Side-chain swaps in a nanobody against ribonuclease VapC

The target is ribonuclease VapC from a Chloroflexia bacterium, possibly one domain of it: MIFLDANVFLRALTRSSDPNTERMRRIADNLFRRVGRGDIDVTTSDAVIAEVAFILTAKSHYHLAVDDAAERLAALLRLQGVRLRPKHVILRALDLWAERPKLEFVDALTASYAQQAGIELATFDTDFDELPGITRWQPEEGDPNGRRF

The starting nanobody, numbered sequentially along the chain: QVQLVESGGGVVQTGDSLMLSCTVSGHIDSDAGFGWFRQTPRKQREFVAAIREALGTTIYGNSVKGRFTVSRDNAKNMVYLRMNSLKPEDTAVYFCAVKRWLLGSLLRADEYDYWGQGTQVTVSS

The predicted pose of the binder on its target:
């Protein structure tokens, strides 16, 4: 079992004119081919995936369209030897993000976790009100201030 | 060395169906996916449909979703594009391509490694 850092993902998911960066891309590409065959198991965290999604789409970095970045990441995460918990939550987050590209990826991931667990979301962000299966948490009656999220 | 040859193009009427075939010679296990693109004289090459080899996942361009189907026959080294409900707007040269970059985008023509010569499809009004 190997834990992958964001740079390994970025090398596998992007291309460069720099010969050293392209050499690292080929090394990463070969690693993920072994992962897809089940020869090697890898894991990572949702924090690393969120960093990768940000770097892929940021104007100052790769500036990929959201549907492009989401398709690449989903293909990677679907590989047999990618061991994530919860893998399906992250994949659904990528689908939500591709469908609603104005969301930040972290918001799509937040929504996917809440949907999967069937739990209420406490947030001041109204972007979640348009998402199916999300229930906004409200303070109990008798709150001295009477304010709502 | 990979070579791709498209076939099945021709002249058809609006509403007809047509199936394009792509013979992939020299295919190796490291090939990551196969795509169909099309081009008209006035426009850049447009993504039509693609399939990832190992996953079998398919993706379609918005203008063809629901009408076109991409499929793969590994035993025959063939890639197919079934085109139903053809419209005059589907008139183009159709290209088959193979991707060697495992996680490169299926959507981007500049990330495919080998291309066929293309086959003309003309849809009459």
């Amino acid at each position: 079992m190997i834990f992958l850092d964001a740079n390994v993902f970025l090398r596998a998911l992007t291309r460069s004119s720099d010969p050293n960066t392209e050499r690292m891309r080929r090394i990463a590409d070969n690693l993920f081919r072994r992962v897809g065959r089940g020869d090697i198991d890898v894991t990572t965290s949702d924090a690393v995936i969120a960093e990768v999604a940000f770097i892929l789409t940021a104007k100052s970095h790769y500036h990929l369209a959201v549907d492009d970045a989401a398709e690449r990441l989903a293909a990677l995460l679907r590989l047999q030897g990618v061991r994530l918990r919860p893998k399906h939550v992250i994949l659904r987050a990528l689908d939500l993000w591709a469908e609603r590209p104005k969301l930040e990826f972290v918001d799509a991931l937040t929504a996917s976790y809440a949907q999967q667990a069937g739990i209420e979301l406490a947030t001041f962000d109204t972007d979640f009100d348009e998402l199916p299966g999300i229930t906004r948490w409200q303070p109990e009656e008798g709150d001295p201030n009477g304010r709502r999220f | 060395q990979v070579q791709l040859v498209e076939s099945g193009g021709g002249v058809v009427q609006t509403g007809d169906s047509l199936m394009l075939s792509c013979t992939v010679s020299g295919h190796i296990d490291s090939d990551a996916g196969f795509g169909w693109f099309r081009q008209t004289p006035r426009k850049q090459r447009e993504f039509v449909a693609a399939i990832r080899e190992a996953l079998g996942t398919t993706i379609y361009g918005n203008s063809v979703k629901g009408r076109f189907t991409v499929s793969r026959d590994n035993a025959k080294n063939m890639v197919y594009l079934r085109m139903n409900s053809l419209k005059p707007e589907d008139t183009a040269v159709y290209f088959c391509a193979v991707k060697r970059w495992l996680l490169g985008s299926l959507l981007r023509a500049d990330e495919y490694d080998y291309w066929g010569q293309g086959t003309q499809v003309t849809v009459s009004s």

All structures and binding outcomes here are computer predictions, and none was measured.

1. The first mutant was W101H/D110Y, both in CDR3 of the starting design, which served as the reference. W101 had lain against target L13, T14, R15 and R25 and hydrogen bonded to the backbone of A12, while D110 only grazed target R15. The calculation strongly disfavored the pair, and no reliable binding pose emerged. Histidine probably covered too little of the tryptophan's surface, but the tyrosine could also have been responsible.

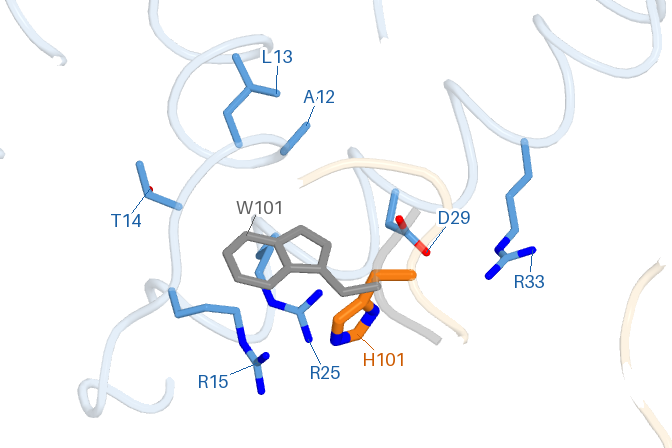
W101H near target A12, L13, T14, R15 and R25, with the old side chain in gray, the new one in orange and target residues in blue. Each close-up shows one of several predicted models, with close polar atoms joined by dashes; the text follows the consensus of the predictions, so the two can differ.

2. S105H/L106Y changed adjacent CDR3 residues. The serine had hydrogen bonded to target D68, and the leucine had rested on E71. This mutant was also heavily disfavored, and the model could not place it with confidence. Two rings may have crowded the loop against the target's acidic helix, though their effects could not be separated.

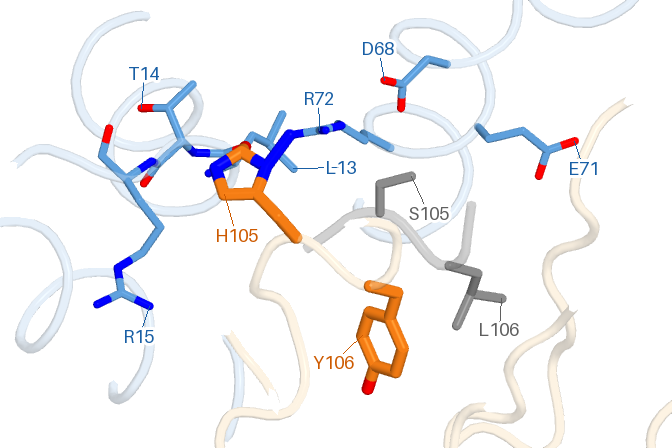
S105H/L106Y, shown with target residues including D68, E71 and R72.

3. L106N/D110E replaced the leucine on target E71 and the aspartate at the edge of R15. The calculation came down firmly against it, leaving the pose uncertain. Asparagine gave up nonpolar surface and glutamate moved the charge farther from the backbone, and either might have unsettled CDR3.

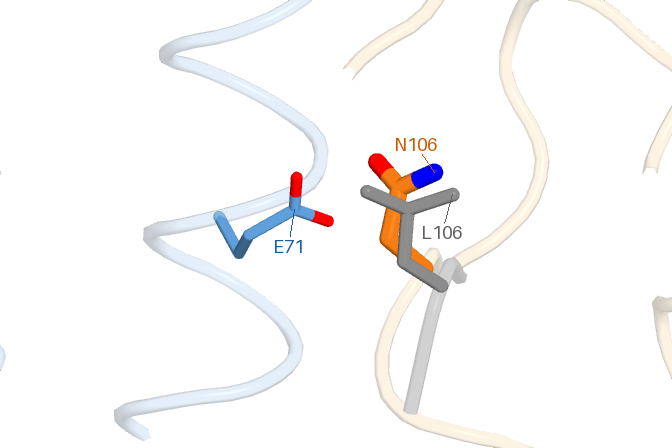
L106N beside target E71.

4. D110L was a single swap at the CDR3 aspartate that brushed target R15. It was disfavored, less severely than the double mutants, and again gave no trustworthy pose. So light a contact hardly explained the loss. Since tyrosine and glutamate here had also appeared in disfavored mutants, the aspartate may have helped hold the loop's shape.

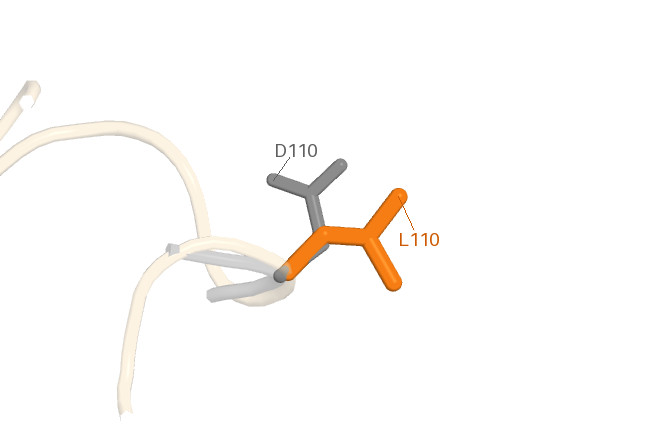
D110L, with no target residue near enough to be drawn.

5. R100E reversed a charge in CDR3, at a residue whose backbone hydrogen bonded to target R33. The calculation was indifferent, and the swap was not kept. Glutamate made the same bond, which probably explained the tolerance, since a main-chain contact need not depend on the side chain.

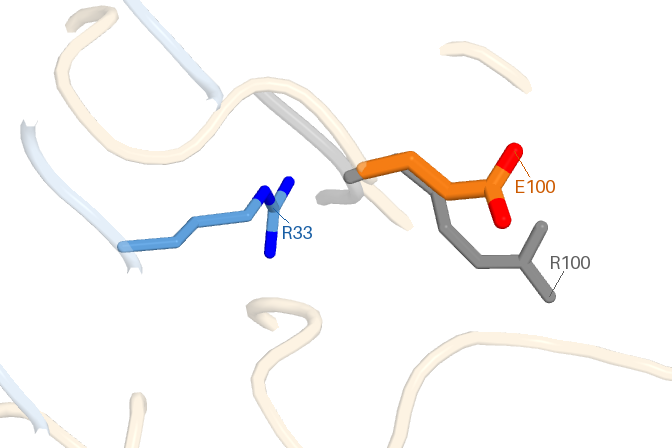
R100E and target R33.

6. L107R put a positive charge in CDR3 where leucine had leaned on target D67. This was strongly favored by the calculation and became the reference. The arginine lay along target E71 and formed a salt bridge with it, while binder L103 lost contact with A75. A long, basic side chain seemed a much better match for this acidic stretch, offering both packing and charge pairing.

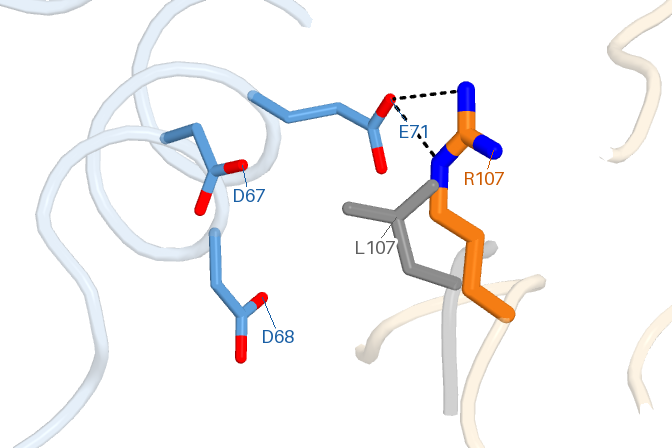
L107R with target D67, D68 and E71.

7. D29L, made on the L107R reference, removed a CDR1 aspartate that just reached target R33. Predicted binding stayed about level, so the swap was set aside. Leucine made equally faint contact, suggesting that this peripheral aspartate had supplied little useful charge pairing.

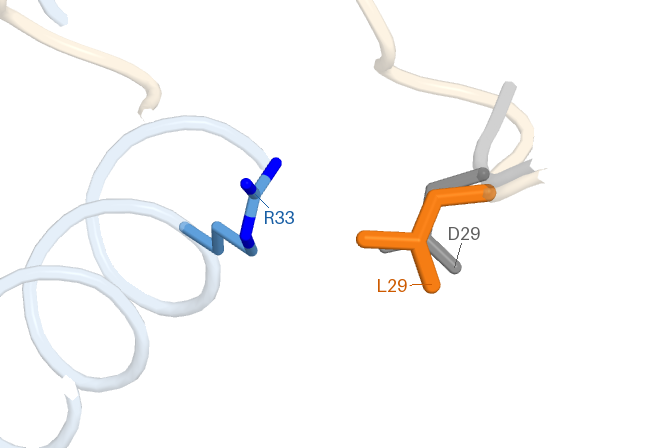
The binder's D29L swap near target R33.

8. S105T added a methyl group to the CDR3 serine, which in this reference only skimmed target D68, E71 and R72. The mutant was sharply disfavored. Threonine hydrogen bonded to E71 and packed against R72, but binder R108 lost its salt bridge to D68. The branched side chain may have shifted the loop, costing more than its new contacts returned.

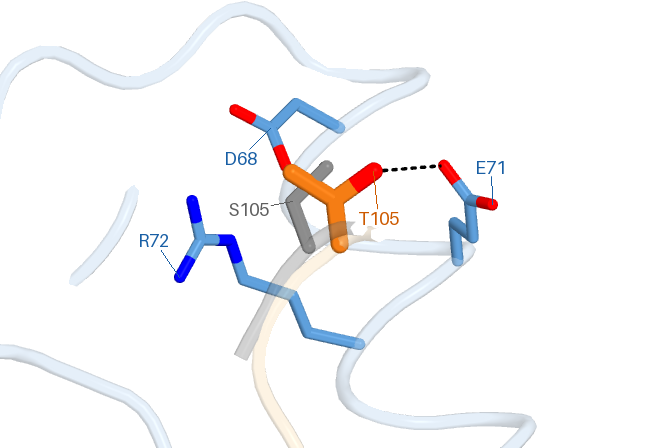
S105T among target D68, E71 and R72.

9. L102Y changed a CDR3 leucine that sat against target F32 and R33 and made a backbone hydrogen bond to target D29. The calculation disfavored it by a wide margin. Tyrosine kept all of this and also reached L79, so the contacts did not account for the drop. Possibly its hydroxyl was pushed toward a nonpolar surface without a good hydrogen bond partner.

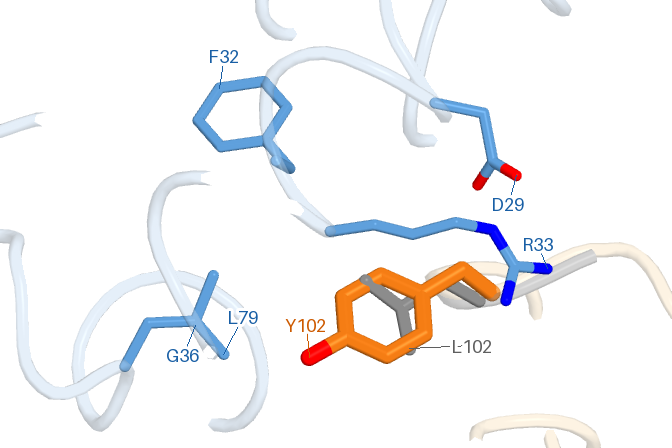
L102Y with target D29, F32, R33, G36 and L79.

10. S105Q put a longer polar side chain at the serine lying lightly against target D68, E71 and R72. It was heavily disfavored, and no dependable pose was found. Histidine (in a double mutant), threonine and glutamine had now all fared badly here, pointing to a need for a very small residue.

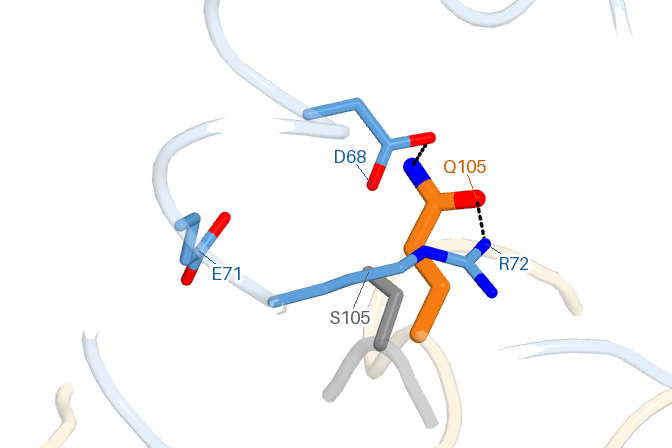
S105Q beside target D68, E71 and R72.

11. L102F returned to the leucine that touched target F32 and R33 and bonded through its backbone to target D29. The calculation favored this swap, and it joined L107R in the reference. Phenylalanine preserved those contacts and extended to L79, and neighboring binder L103 gained a backbone hydrogen bond to target D29. Tyrosine had reached the same residues, so the comparison suggested that a nonpolar ring suited the site and the hydroxyl had been the liability.

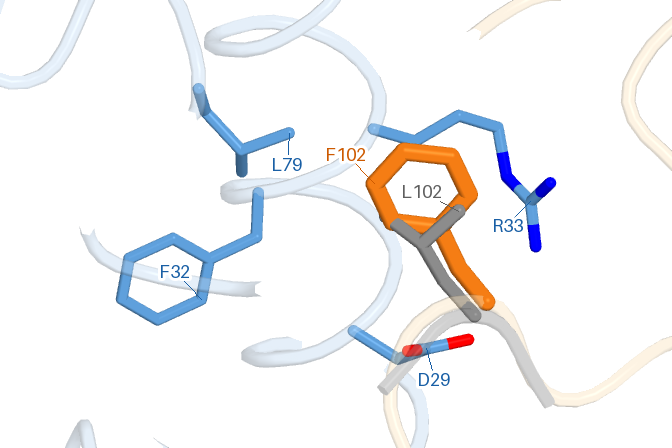
L102F with target D29, F32, R33 and L79.

12. D29L was tried on the L102F/L107R reference, where the CDR1 aspartate had no consistent contact with the target. The calculation showed no real preference, and the reference stood. Leucine came only marginally into contact with target R33, apparently too little to matter alone.

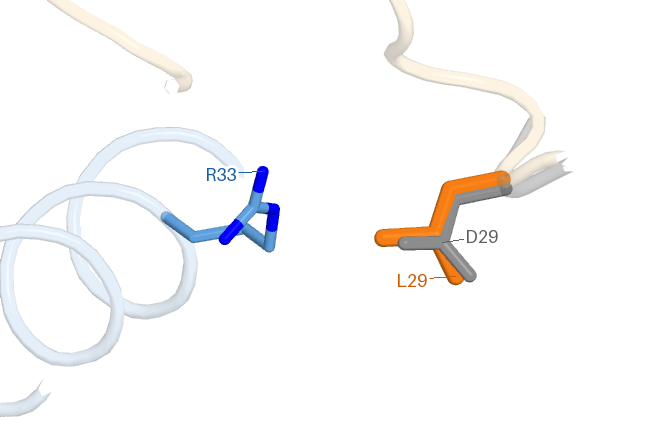
D29L in the binder, with target R33.

13. R100E was also repeated in this background, where R100 still made its backbone hydrogen bond to target R33. The result was neutral, and the swap was not carried forward. The bond persisted, again consistent with the main chain doing the work.

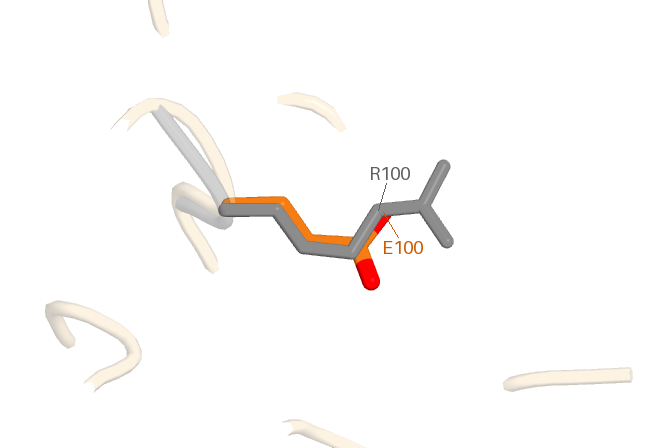
R100E, with no target residue close enough to show.

14. L103F enlarged a CDR3 leucine nestled among target A12, L13, F32 and L76, with its backbone bonded to target D29. This mutant was strongly disfavored. The ring kept the packing and added A75 and L79, but the backbone bond disappeared, and binder D31 no longer lay against R33. Leucine probably already filled this hydrophobic pocket, so extra bulk displaced the loop despite touching more residues.

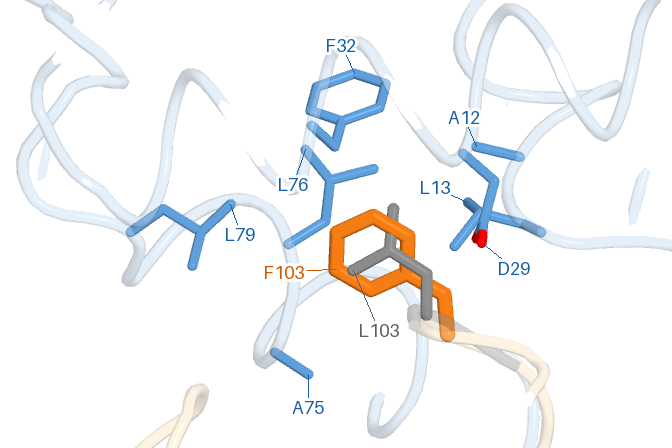
L103F among target A12, L13, D29, F32, A75, L76 and L79.

15. R100G removed the side chain from the residue whose backbone bonded to target R33. The calculation neither favored nor disfavored it, and arginine stayed. Even glycine retained the hydrogen bond, the clearest sign that this contact needed no particular side chain.

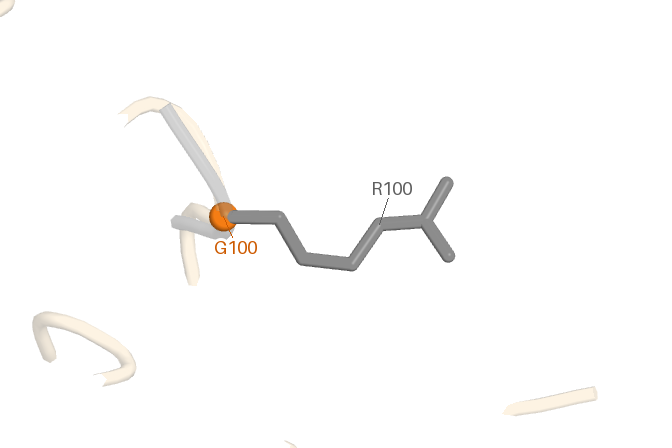
R100G, with no target residue within drawing range.

16. R107F exchanged the arginine that packed and paired with target E71 for an aromatic ring. The calculation weighed heavily against it. Phenylalanine settled on target D67 and D68. In CDR2, R52 took up a salt bridge with E71, and both R52 and L55 touched A75. Meanwhile, binder L103 lost its contact with A12 and its bond to target D29, and binder D110 lost a backbone hydrogen bond to R15. The ring could not complement the acidic surface, and the nanobody seemed to shift at CDR3's expense.

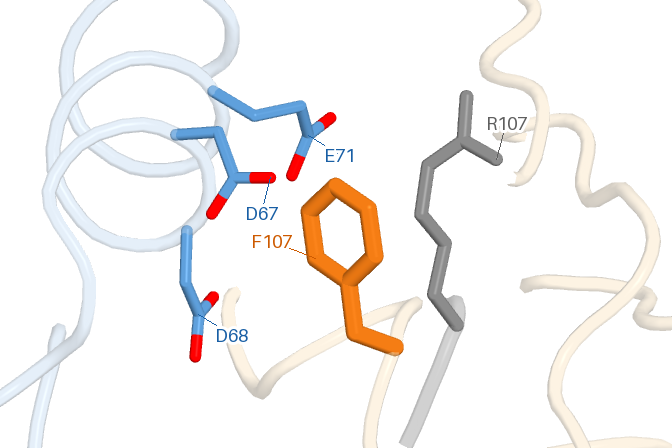
R107F with target D67, D68 and E71.

17. D29L/R100E combined two swaps on the L102F/L107R reference. The binder's D29 had lacked a stable contact, and R100 had bonded to target R33 through its backbone. Together they were favored by the calculation, although each had been neutral alone, and the mutant became the reference. L29 only grazed R33 and E100 kept the backbone bond, so the contacts left the gain unexplained. Moving a negative charge from CDR1 to CDR3 might have improved the electrostatics near R33, but that was only a guess.

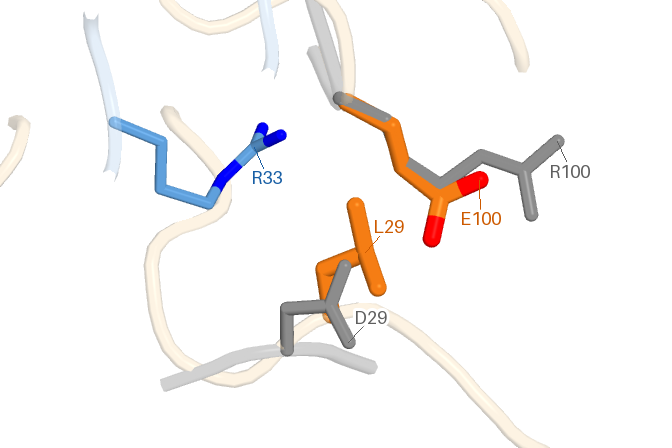
R100E and D29L in the binder, with target R33.

18. R107S shortened the arginine that lay along target E71 and formed a salt bridge with it. The mutant was disfavored and was not kept. Serine made only glancing contact with E71. Arginine had now outdone leucine, phenylalanine and serine, suggesting that the position needed both reach and positive charge.

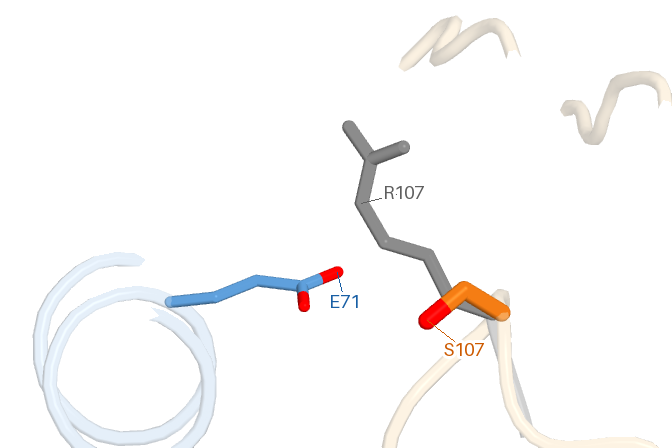
R107S next to target E71.

The best design was D29L/R100E/L102F/L107R, which had a confidently modelled interface and was strongly favored over the start: QVQLVESGGGVVQTGDSLMLSCTVSGHILSDAGFGWFRQTPRKQREFVAAIREALGTTIYGNSVKGRFTVSRDNAKNMVYLRMNSLKPEDTAVYFCAVKEWFLGSLRRADEYDYWGQGTQVTVSS

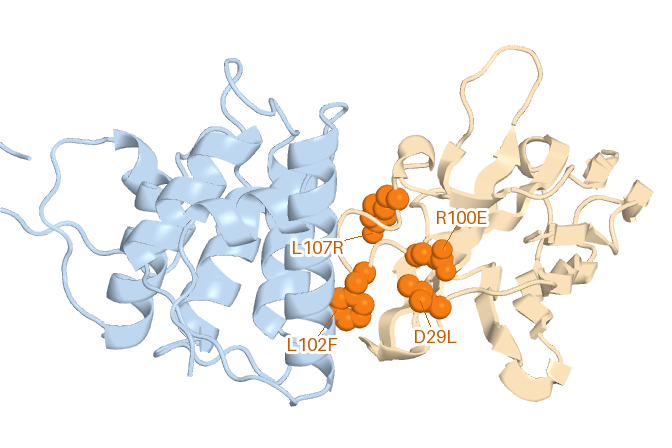
The whole final complex, with the target in pale blue, the binder in pale orange and side chains that differ from the start as orange spheres.

Against this target, the predictions favored a CDR3 that covered a hydrophobic patch and paired with the charges beside it. Binder W101 spread across target L13, T14, R15, R25 and D29 and hydrogen bonded to A12, though it was never changed alone. Position 102 preferred a nonpolar ring against target F32, R33 and L79, while 103 preferred leucine to phenylalanine among A12, L13, F32 and L76. Both also bonded to target D29 through the backbone.

On the charged side, the calculation favored a long, basic residue at 107 to meet target E71. Binder R108, E111 and D31 formed salt bridges with target D68, R72 and R33, respectively, but were not varied. Serine at 105 and aspartate at 110 were best left alone despite their modest contacts, and leucine at 106 was replaced only in disfavored double mutants. Positions 29 and 100 tolerated the single swaps tried, with a predicted gain only when leucine and glutamate came together.

The predictions argued against a ring hydroxyl at 102, extra bulk at 103 or 105, and an uncharged residue at 107. Added contacts were no guarantee of better predicted binding, especially when they came at the cost of an existing backbone hydrogen bond or salt bridge.